# Swapping side chains in a minibinder against a Calx-beta domain-containing protein

The target was a Calx-beta domain-containing protein, and the sequence used may represent just one domain of it.

Target sequence: MKLSRNILYLFVSVLLFSACSKNENDTYDLRYVHIMDNESSTVNISDKANVVSTYGIYLSGPQVLEPVTVTYKITVGDGLTEGVDYELINPASEVKFLPGIYDMPVRIRWMANPVDPAKNNTVVIELLSVSNPAFNLGLPGKDQLQIRLIITKFH

Starting binder, 64 residues: MKLKFSKKERKALKKLVKEKLPDLKDEEVEEAIDNSILFPEDEEGMFLYVYSSKYGRYFPIFIP

Here is the predicted structure of the unmutated complex.
């Protein structure tokens, strides 16, 4: 029994219940595509790392019977150089969710190379389009949360 | 086309599936592997998408 985790849930749940008690807006019934890392729109990677990182693009909501294609754009700050600081692994700037698939990977190889902290040392993955209009781009709402993941290579 | 796995590969996949989905019974793990699709990836590895009837969806298993 994980009593301490249940106590944490109760504490956090008090803050969330006032925002999430609406039956008509049950998140399970809403279709959207989003990008996040550990439920965050930002993530760091050390400039000493030599690793392939996997970043997830996620589909949410009831299954549809046709493939869903999501396109994205990668924007790189002036502090990072492809082939020196990172390498893009995915062959195209899109992912395809076959029926029943809810997670698709975007993968980046990070290479150890010291960065200049005065420069823009980011890779930004931004969702651009979704092929099925029933799916919202980003979390439901006008703010389009989680359409963008900002990865910062740091010293 | 249905994927075939050697005994050694299947044993390793069962371990990875149980780590990803720890609440599946052994029978459900076997079912998930039997109903998998391989996603061609690049030179860094591949994803095997296993299907769980318990959850009604595919789950990615990374194979380096």
């Amino acid at each position: 029994m994980k009593l301490s985790r249940n106590i944490l849930y109760l504490f956090v749940s008090v803050l969330l219940f006032s925002a999430c008690s609406k039956n008509e807006n049950d998140t399970y019934d809403l279709r959207y595509v989003h990008i996040m890392d550990n439920e965050s729109s930002t993530v760091n990677i050390s400039d000493k790392a030599n690793v392939v990182s996997t970043y997830g693009i996620y589909l949410s909501g009831p299954q549809v019977l046709e493939p869903v294609t999501v396109t994205y754009k990668i924007t790189v700050g002036d502090g990072l150089t492809e082939g020196v600081d990172y390498e893009l692994i995915n062959p195209a700037s899109e992912v395809k969710f076959l029926p029943g698939i809810y997670d698709m990977p975007v993968r980046i190889r990070w290479m150890a190379n010291p960065v200049d902290p005065a420069k823009n040392n980011t890779v930004v993955i931004e969702l651009l389009s979704v092929s099925n209009p029933a799916f919202n781009l980003g979390l439901p709402g006008k703010d389009q949360l989680q359409i963008r993941l900002i990865i910062t290579k740091f010293h | 086309m249905k994927l075939k796995f050697s005994k050694k590969e299947r044993k390793a996949l069962k371990k990875l599936v149980k780590e990803k989905l720890p609440d599946l019974k052994d029978e459900e793990v076997e079912e998930a592997i039997d109903n998998s699709i391989l996603f061609p990836e690049d030179e860094e590895g591949m994803f095997l998408y296993v299907y769980s009837s318990k959850y009604g969806r595919y789950f990615p298993i990374f194979i380096p």

The site lay mainly along the target's strands and loops from Ile89 to Arg109, with neighbors such as Thr54. It mixed nonpolar residues, including Leu98, Ile101, Met104 and Pro105, with the charged Lys96, Asp103, Arg107 and Arg109.

All structures here were computer models, and the binding outcomes were predicted from them rather than measured. Each variant was built on and compared with the best design so far, called the template. The first template was the starting binder, which could not be placed reliably on the target.

## Asp42Asn and Phe47Lys

The binder lost a negative charge at loop residue Asp42 and gained a positive one in place of Phe47, on its first strand. Neither original residue had dependable contacts. The pair was predicted to destabilize the complex and was dropped. The binder's position remained uncertain, so contacts offered no explanation.

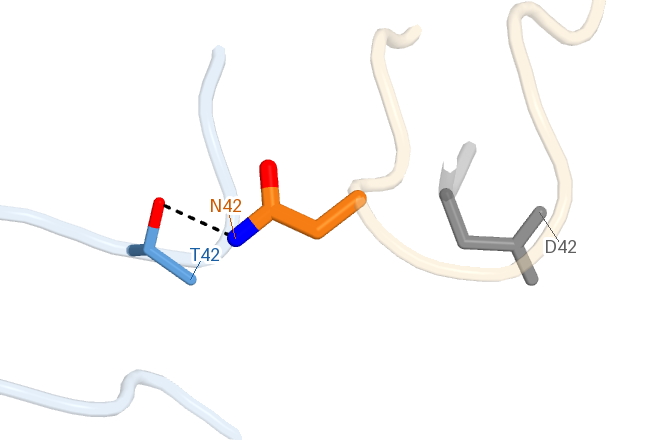
Asp42Asn near target Thr42, with the old binder overlaid on the new pose; close-ups show the old side chain in gray, the new one in orange and target residues in blue. Each close-up shows one of several predicted models, with close polar atoms joined by dashes; only those that persist from model to model count as bonds in the text.

## Glu41Asn and Arg57Glu

These swaps neutralized the binder's loop residue Glu41 and reversed the charge of Arg57 on its second strand, both without established partners. The change was computed to be unfavorable. No clear binding arrangement emerged, and the starting binder stayed as the template.

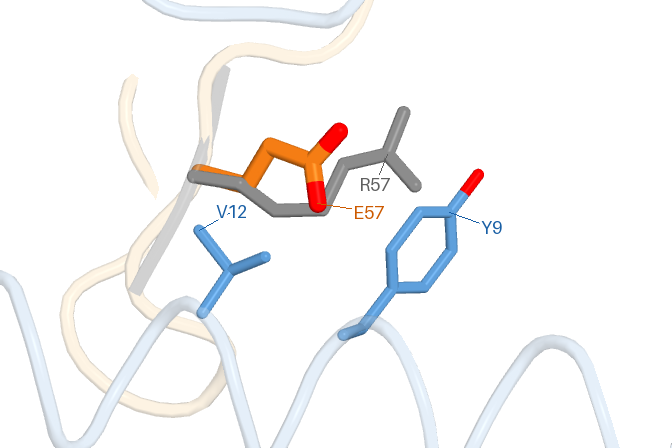
Arg57Glu with target Tyr9 and Val12, the old binder overlaid on the new pose.

## Asp42Asn and Phe47Arg

Binder Asp42 again became asparagine, while Phe47 became arginine; neither had contacts to go by. This too was predicted to destabilize the complex, and the placement stayed unresolved. A positive side chain may have been a poor substitute for the aromatic ring, although both variants that tried one also carried Asp42Asn.

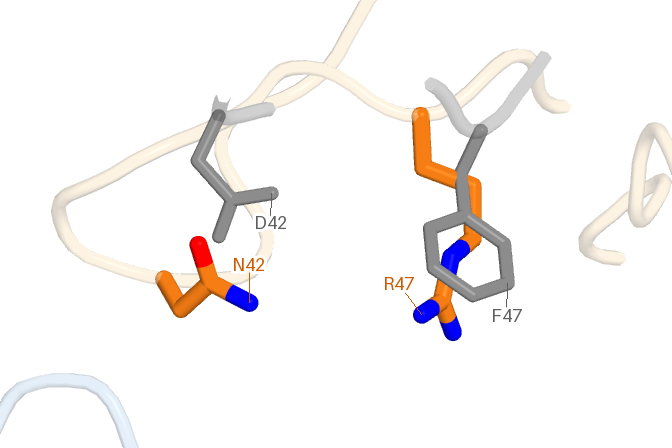
Asp42Asn and Phe47Arg, the old binder overlaid on the new pose, with no target residue near enough to draw.

## Glu41Tyr and Tyr49Arg

The binder gained a ring at loop position 41 and traded one for a charge at position 49 on the first strand. The old residues had no assignable partners. The result was computed to be unfavorable and was set aside, with no trustworthy interface to show why.

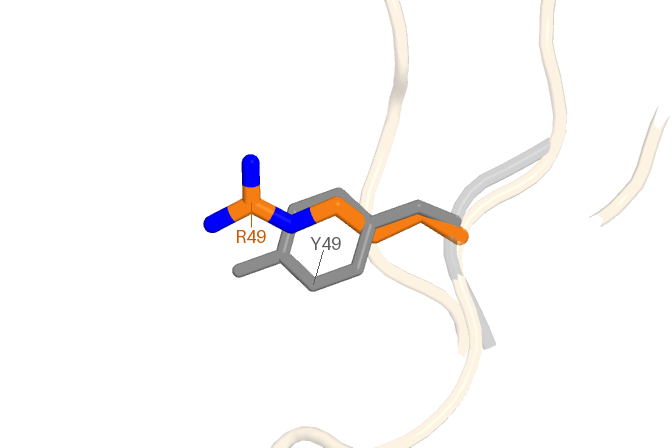
Tyr49Arg, the old binder overlaid on the new pose, with no target residue within drawing range.

## Phe39Tyr and Glu43Leu

In the binder's loop, Phe39 gained a hydroxyl and acidic Glu43 became nonpolar leucine. Neither had a defined contact beforehand. Together the swaps were predicted to stabilize the complex greatly, and the variant became the template.

The binder now had a well-defined position. Its Tyr39 rested against target Leu98, Ile101 and Met104 and hydrogen-bonded to the backbone of Lys96. Its Leu43 lay against target Asn90 and Pro105, with a hydrogen bond from its own backbone to Arg107. The hydroxyl probably helped fix the ring on a nonpolar patch, while leucine would be easier to bury than glutamate, which must shed tightly held water. Neither swap could be credited alone.

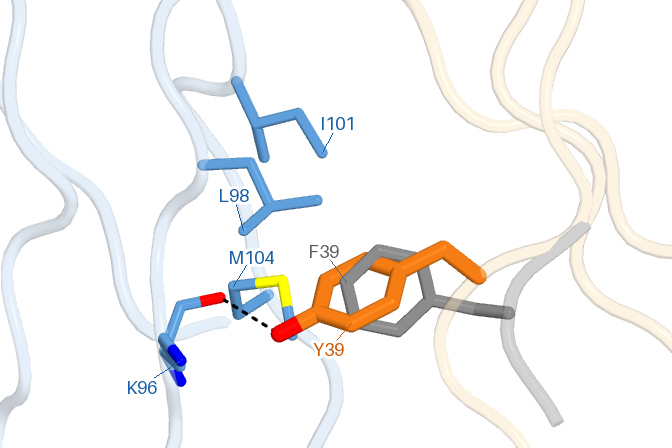
Phe39Tyr among target Lys96, Leu98, Ile101 and Met104.

## Tyr58Trp and Phe62Asn

Both swaps fell on the binder's second strand. Tyr58 had lain against target Gly100 and Ile101, bonding backbone to backbone with Gly100, and Phe62 had leaned on target Arg107. The pair was computed to be strongly unfavorable.

Trp58 preserved the tyrosine's contacts, but Asn62 found no lasting partner. Binder Pro40 and Leu43 also left target Pro105, and Leu43 lost its bond to Arg107. A small amide probably could not replace a broad ring against arginine, though the bulkier tryptophan may have contributed.

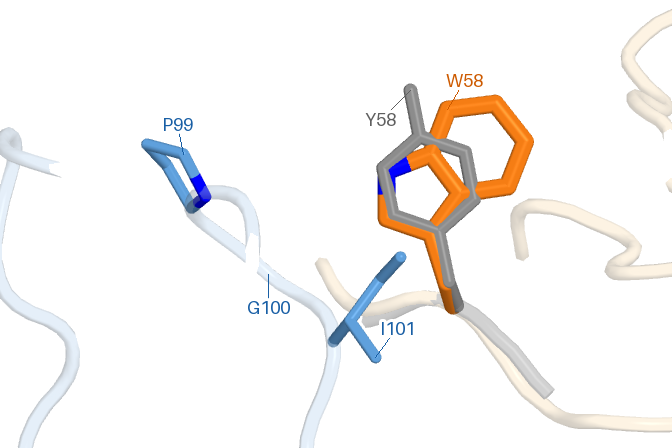
Tyr58Trp beside target Pro99, Gly100 and Ile101.

## Glu44Tyr and Phe47Val

The binder's loop residue Glu44 had touched target Ile89, formed a salt bridge with Arg109 and bonded through its backbone to Arg107. Binder Phe47 had spanned target Thr54, Pro105 and Arg107. Replacing both was predicted to destabilize the complex.

Tyr44 kept only the backbone bond, and Val47 reached only Pro105. The binder shifted, bringing its Ile63 against target Arg107 but pulling Pro40 off Pro105, and Leu43 off Asn90 and Pro105. Losing both a charge pair and the ring's reach was the likely cost.

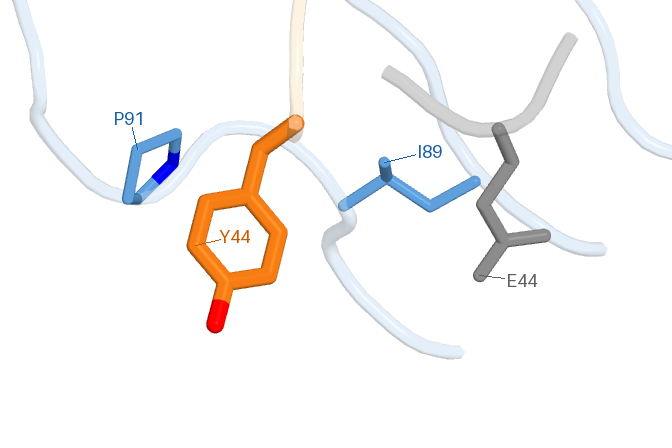
Glu44Tyr with target Ile89 and Pro91, the old binder overlaid on the new pose.

## Tyr39Asn and Phe62Leu

This variant removed the binder's Tyr39 ring from the patch around target Leu98, and its Phe62 ring from target Arg107. The effect was computed to be highly unfavorable.

Asn39 only grazed the patch and lacked the bond to target Lys96, while Leu62 made no consistent contact. As the binder moved, its Pro40 slid from target Met104 and Pro105 to Leu98, its Glu41 met Lys96 and Leu98, and its Leu43 left Asn90. The new contacts apparently could not make up for the missing rings.

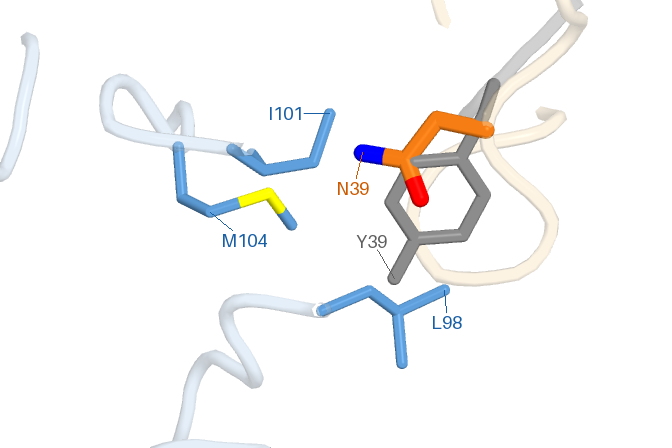
Tyr39Asn with target Leu98, Ile101 and Met104, the old binder overlaid on the new pose.

## Glu44Tyr and Tyr58Phe

Binder Glu44, the partner of target Arg109, again became tyrosine, while Tyr58, beside target Gly100 and Ile101, lost its hydroxyl. These swaps were predicted to destabilize the complex severely.

Phe58 retained the old contacts. Tyr44 touched target Ile89 but had neither the salt bridge nor the backbone bond, and binder Pro40 and Leu43 lost packing around target Pro105 and Asn90. Both variants with Tyr44 thus suggested that the acid mattered, without isolating it.

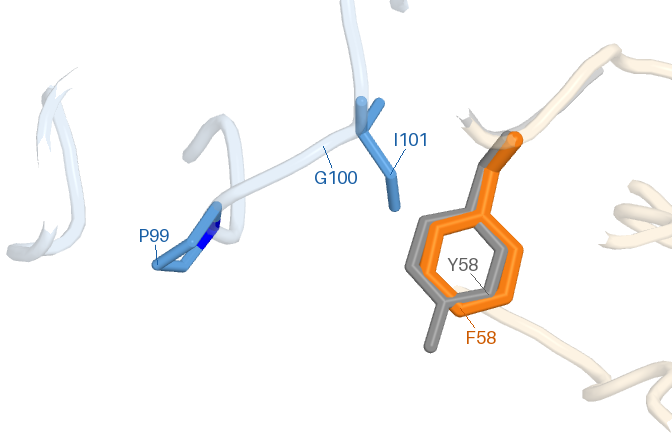
Tyr58Phe beside target Pro99, Gly100 and Ile101.

## Leu43Asn and Tyr58Trp

Binder Leu43, which sat against target Asn90 and Pro105, became a polar residue of similar size, and Tyr58 was enlarged next to target Gly100 and Ile101. The combination was computed to be very unfavorable, leaving the template unchanged.

The binder could no longer be positioned with confidence. Because Trp58 had preserved local contacts earlier, the loss of leucine's nonpolar surface seemed the likelier cause, though tryptophan was never shown to be harmless.

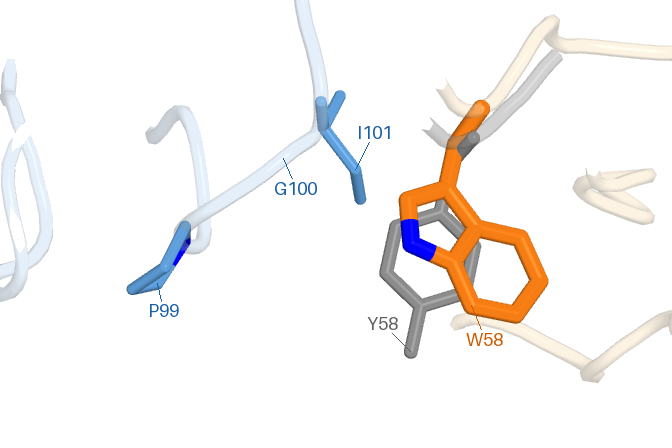
Tyr58Trp with target Pro99, Gly100 and Ile101.

## Ser36Ala and Pro60Gln

Binder Ser36, in a loop, had no regular contact with the target, whereas Pro60, on the second strand, rested on target Asp103. The swaps were predicted to stabilize the complex, and both entered the template.

Ala36 remained out of steady contact, and Gln60 merely brushed target Asp103, Met104 and Pro105, so contacts did not explain the gain. Proline lacks a backbone amide hydrogen and often fits strands poorly, so its removal may have helped the binder's own fold.

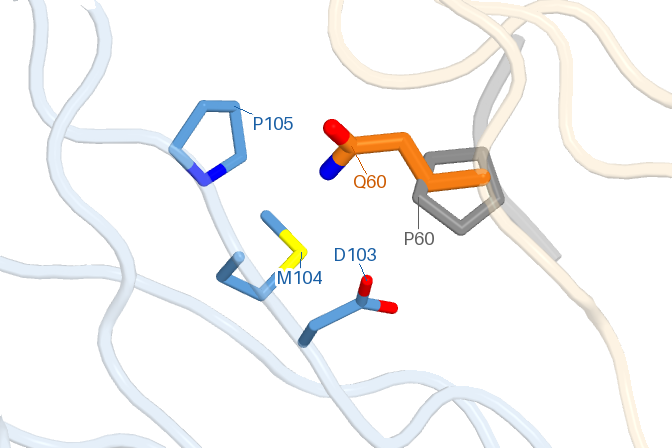
Pro60Gln near target Asp103, Met104 and Pro105.

## Val17Ile and Met46Asp

Val17 in the binder's first helix grew by one carbon, and Met46 on its first strand became acidic. Neither had consistently touched the target. This variant was computed to be unfavorable and was not kept.

The new residues found no steady partners either, yet the binder moved. Its Asp42 met target Pro91, and its Phe62 took over from Phe47 at target Thr54. Binder Pro40 left target Pro105, and Leu43 lost its bond to Arg107. A charge at position 46 may have disturbed the strand supporting the loop.

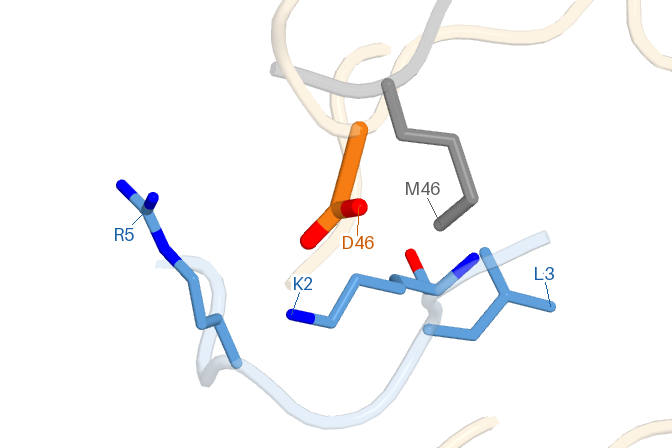
Met46Asp with target Lys2, Leu3 and Arg5, the old binder overlaid on the new pose.

## Leu13Ile and Asp42Gly

Leu13, in the binder's first helix, had no lasting target contact, and its loop residue Asp42 only skimmed target Ile89. The pair was computed to be favorable and was carried forward in the template.

Ile13 and Gly42 behaved much like their predecessors, leaving no explanation in the contacts. Glycine may have let the loop bend more comfortably, or isoleucine may have adjusted packing within the binder.

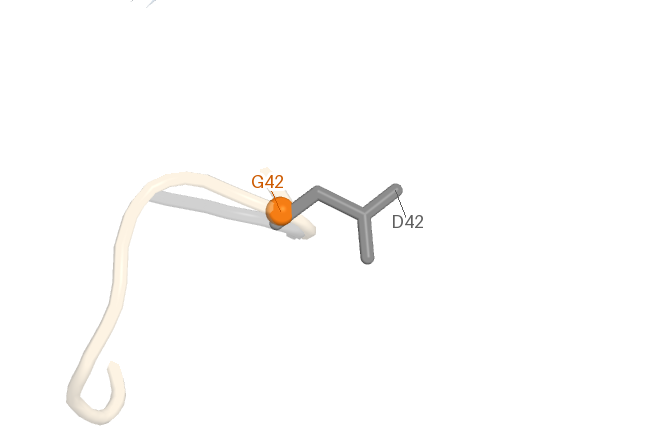
Asp42Gly, with no target residue close enough to show.

## Pro40Asn and Gln60Lys

The binder's loop residue Pro40 had nestled against target Met104 and Pro105, while Gln60 lightly touched those residues and Asp103. Swapping them was predicted to destabilize the complex greatly.

No reliable placement remained. Proline probably supplied both nonpolar surface and stiffness next to binder Tyr39, though lysine's share of the loss could not be separated.

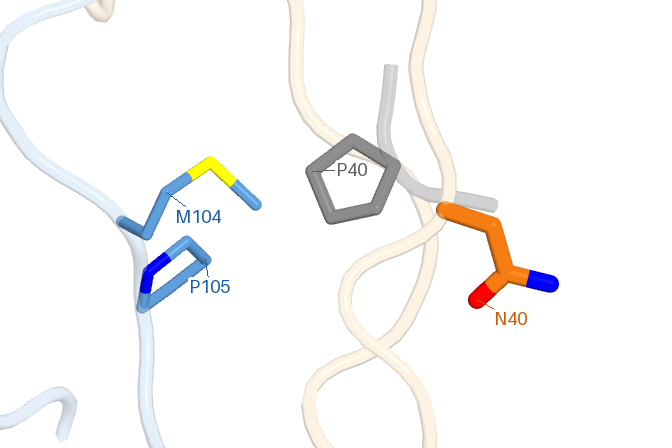
Pro40Asn with target Met104 and Pro105, the variant overlaid on the template's pose.

## Tyr39Phe and Gln60His

Binder Tyr39 kept its ring but lost the hydroxyl that bonded to the backbone of target Lys96. Gln60, at the fringe of target Asp103, became histidine. The outcome was computed to be strongly unfavorable.

The binder's position became uncertain, as in every earlier design with Phe39. That pattern suggested a ring alone was insufficient there, although histidine might also have interfered.

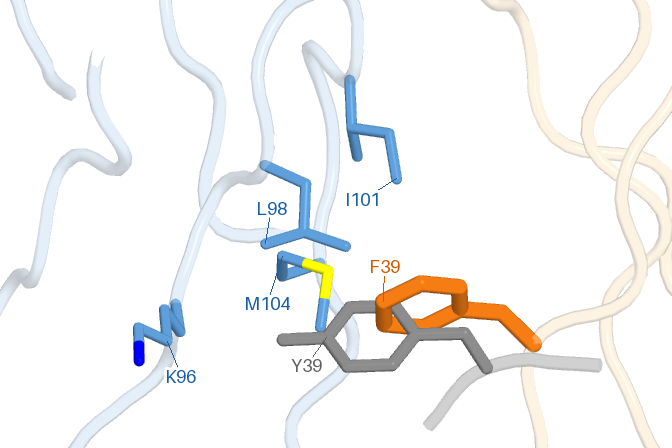
Tyr39Phe among target Lys96, Leu98, Ile101 and Met104.

## Tyr39Val and Glu44Phe

Nonpolar residues replaced binder Tyr39, which bonded to target Lys96 and covered the neighboring patch, and Glu44, which paired with target Arg109. This was predicted to destabilize the complex sharply.

The model gave no dependable interface. Valine has neither tyrosine's reach nor its hydroxyl, and phenylalanine cannot form a salt bridge, so the loop probably lost its hold at both positions.

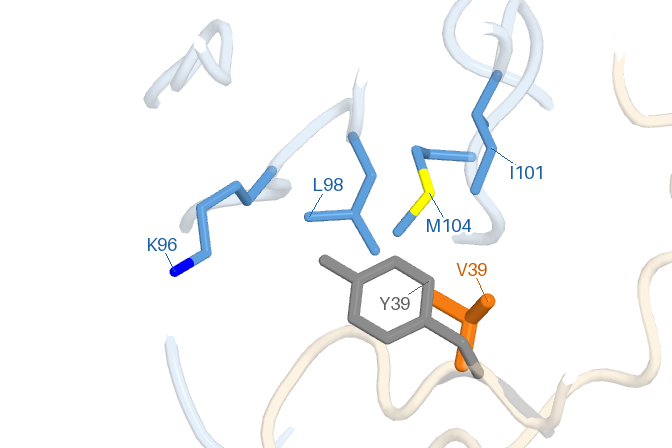
Tyr39Val with target Lys96, Leu98, Ile101 and Met104, the variant overlaid on the template's pose.

## Pro40Met and Gln60Leu

Flexible methionine replaced binder Pro40 at target Met104 and Pro105, and leucine replaced Gln60, which had grazed the same stretch. The swaps were computed to be highly unfavorable.

Once more the binder lacked a settled position. Both polar and nonpolar replacements for Pro40 had now fared badly, hinting that its rigid shape mattered, but each had come with a swap at position 60.

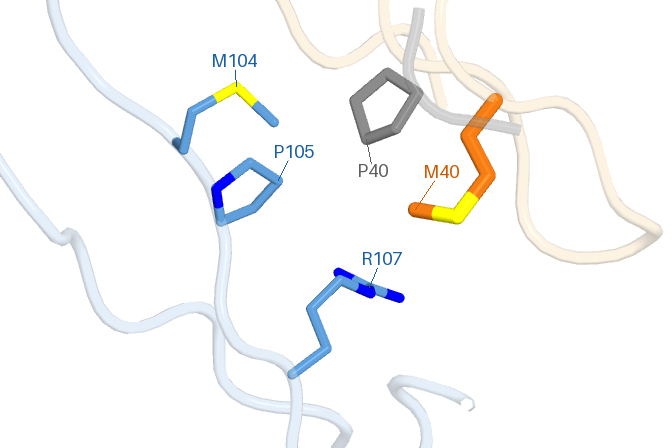
Pro40Met with target Met104, Pro105 and Arg107, the variant overlaid on the template's pose.

## Leu43Asp and Gln60Met

Binder Leu43, in contact with target Asn90, Pro105 and Arg107, became acidic, and Gln60, loosely beside target Asp103, became methionine. The pair was predicted to destabilize the complex by a wide margin, and the template stood.

Met60 settled against target Asp103, but Asp43 held none of leucine's contacts. Despite the target's nearby arginines, this spot appeared to suit a nonpolar side chain, consistent with the designs carrying glutamate or asparagine there.

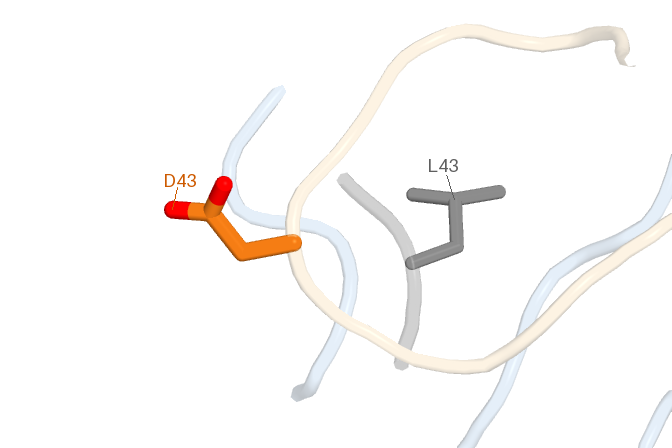
Leu43Asp, the old binder overlaid on the new pose, with no target residue near enough to appear.

## The final design

The best design overall was the template formed by Leu13Ile and Asp42Gly, which also carried Phe39Tyr, Glu43Leu, Ser36Ala and Pro60Gln. It was computed to be far more favorable than the start, with a confidently modeled interface.

Final sequence: MKLKFSKKERKAIKKLVKEKLPDLKDEEVEEAIDNAILYPEGLEGMFLYVYSSKYGRYFQIFIP

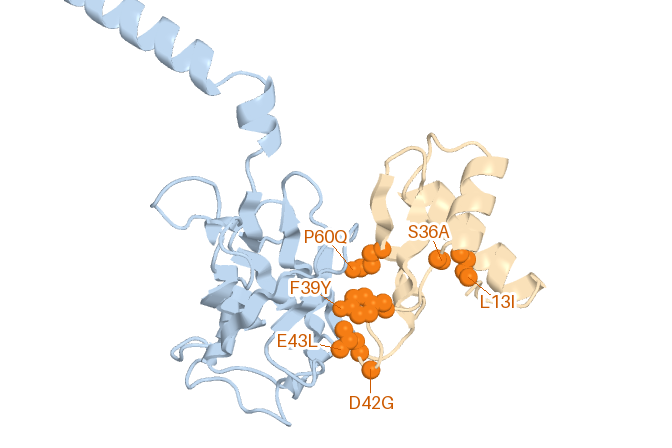
The final complex, with the target in pale blue, the binder in pale orange and side chains that differ from the start as orange spheres.

## What this target wanted from a binder

The predictions favored a binder loop combining nonpolar packing with well-placed polar bonds. Position 39 called for tyrosine, with its ring on target Leu98, Ile101 and Met104 and its hydroxyl at the Lys96 backbone. Rigid proline at 40 suited target Met104 and Pro105, nonpolar leucine at 43 suited Asn90 and Pro105, and acidic glutamate at 44 complemented Arg109.

On the binder's strands, the favored design set Phe47 and Phe62 against target Arg107, and Tyr49 and Tyr58 against target Ile101. Those tyrosines also bonded to the target's backbone at Asp103 and Gly100, respectively, while binder Arg57 lay on target Tyr102.

The predictions disfavored variants that put polar or charged residues at binder positions 43 or 46, replaced Tyr39, Pro40, Glu44 or Tyr58, or removed the rings at 47 or 62. Because swaps always came in pairs, each preference remained an inference from the models.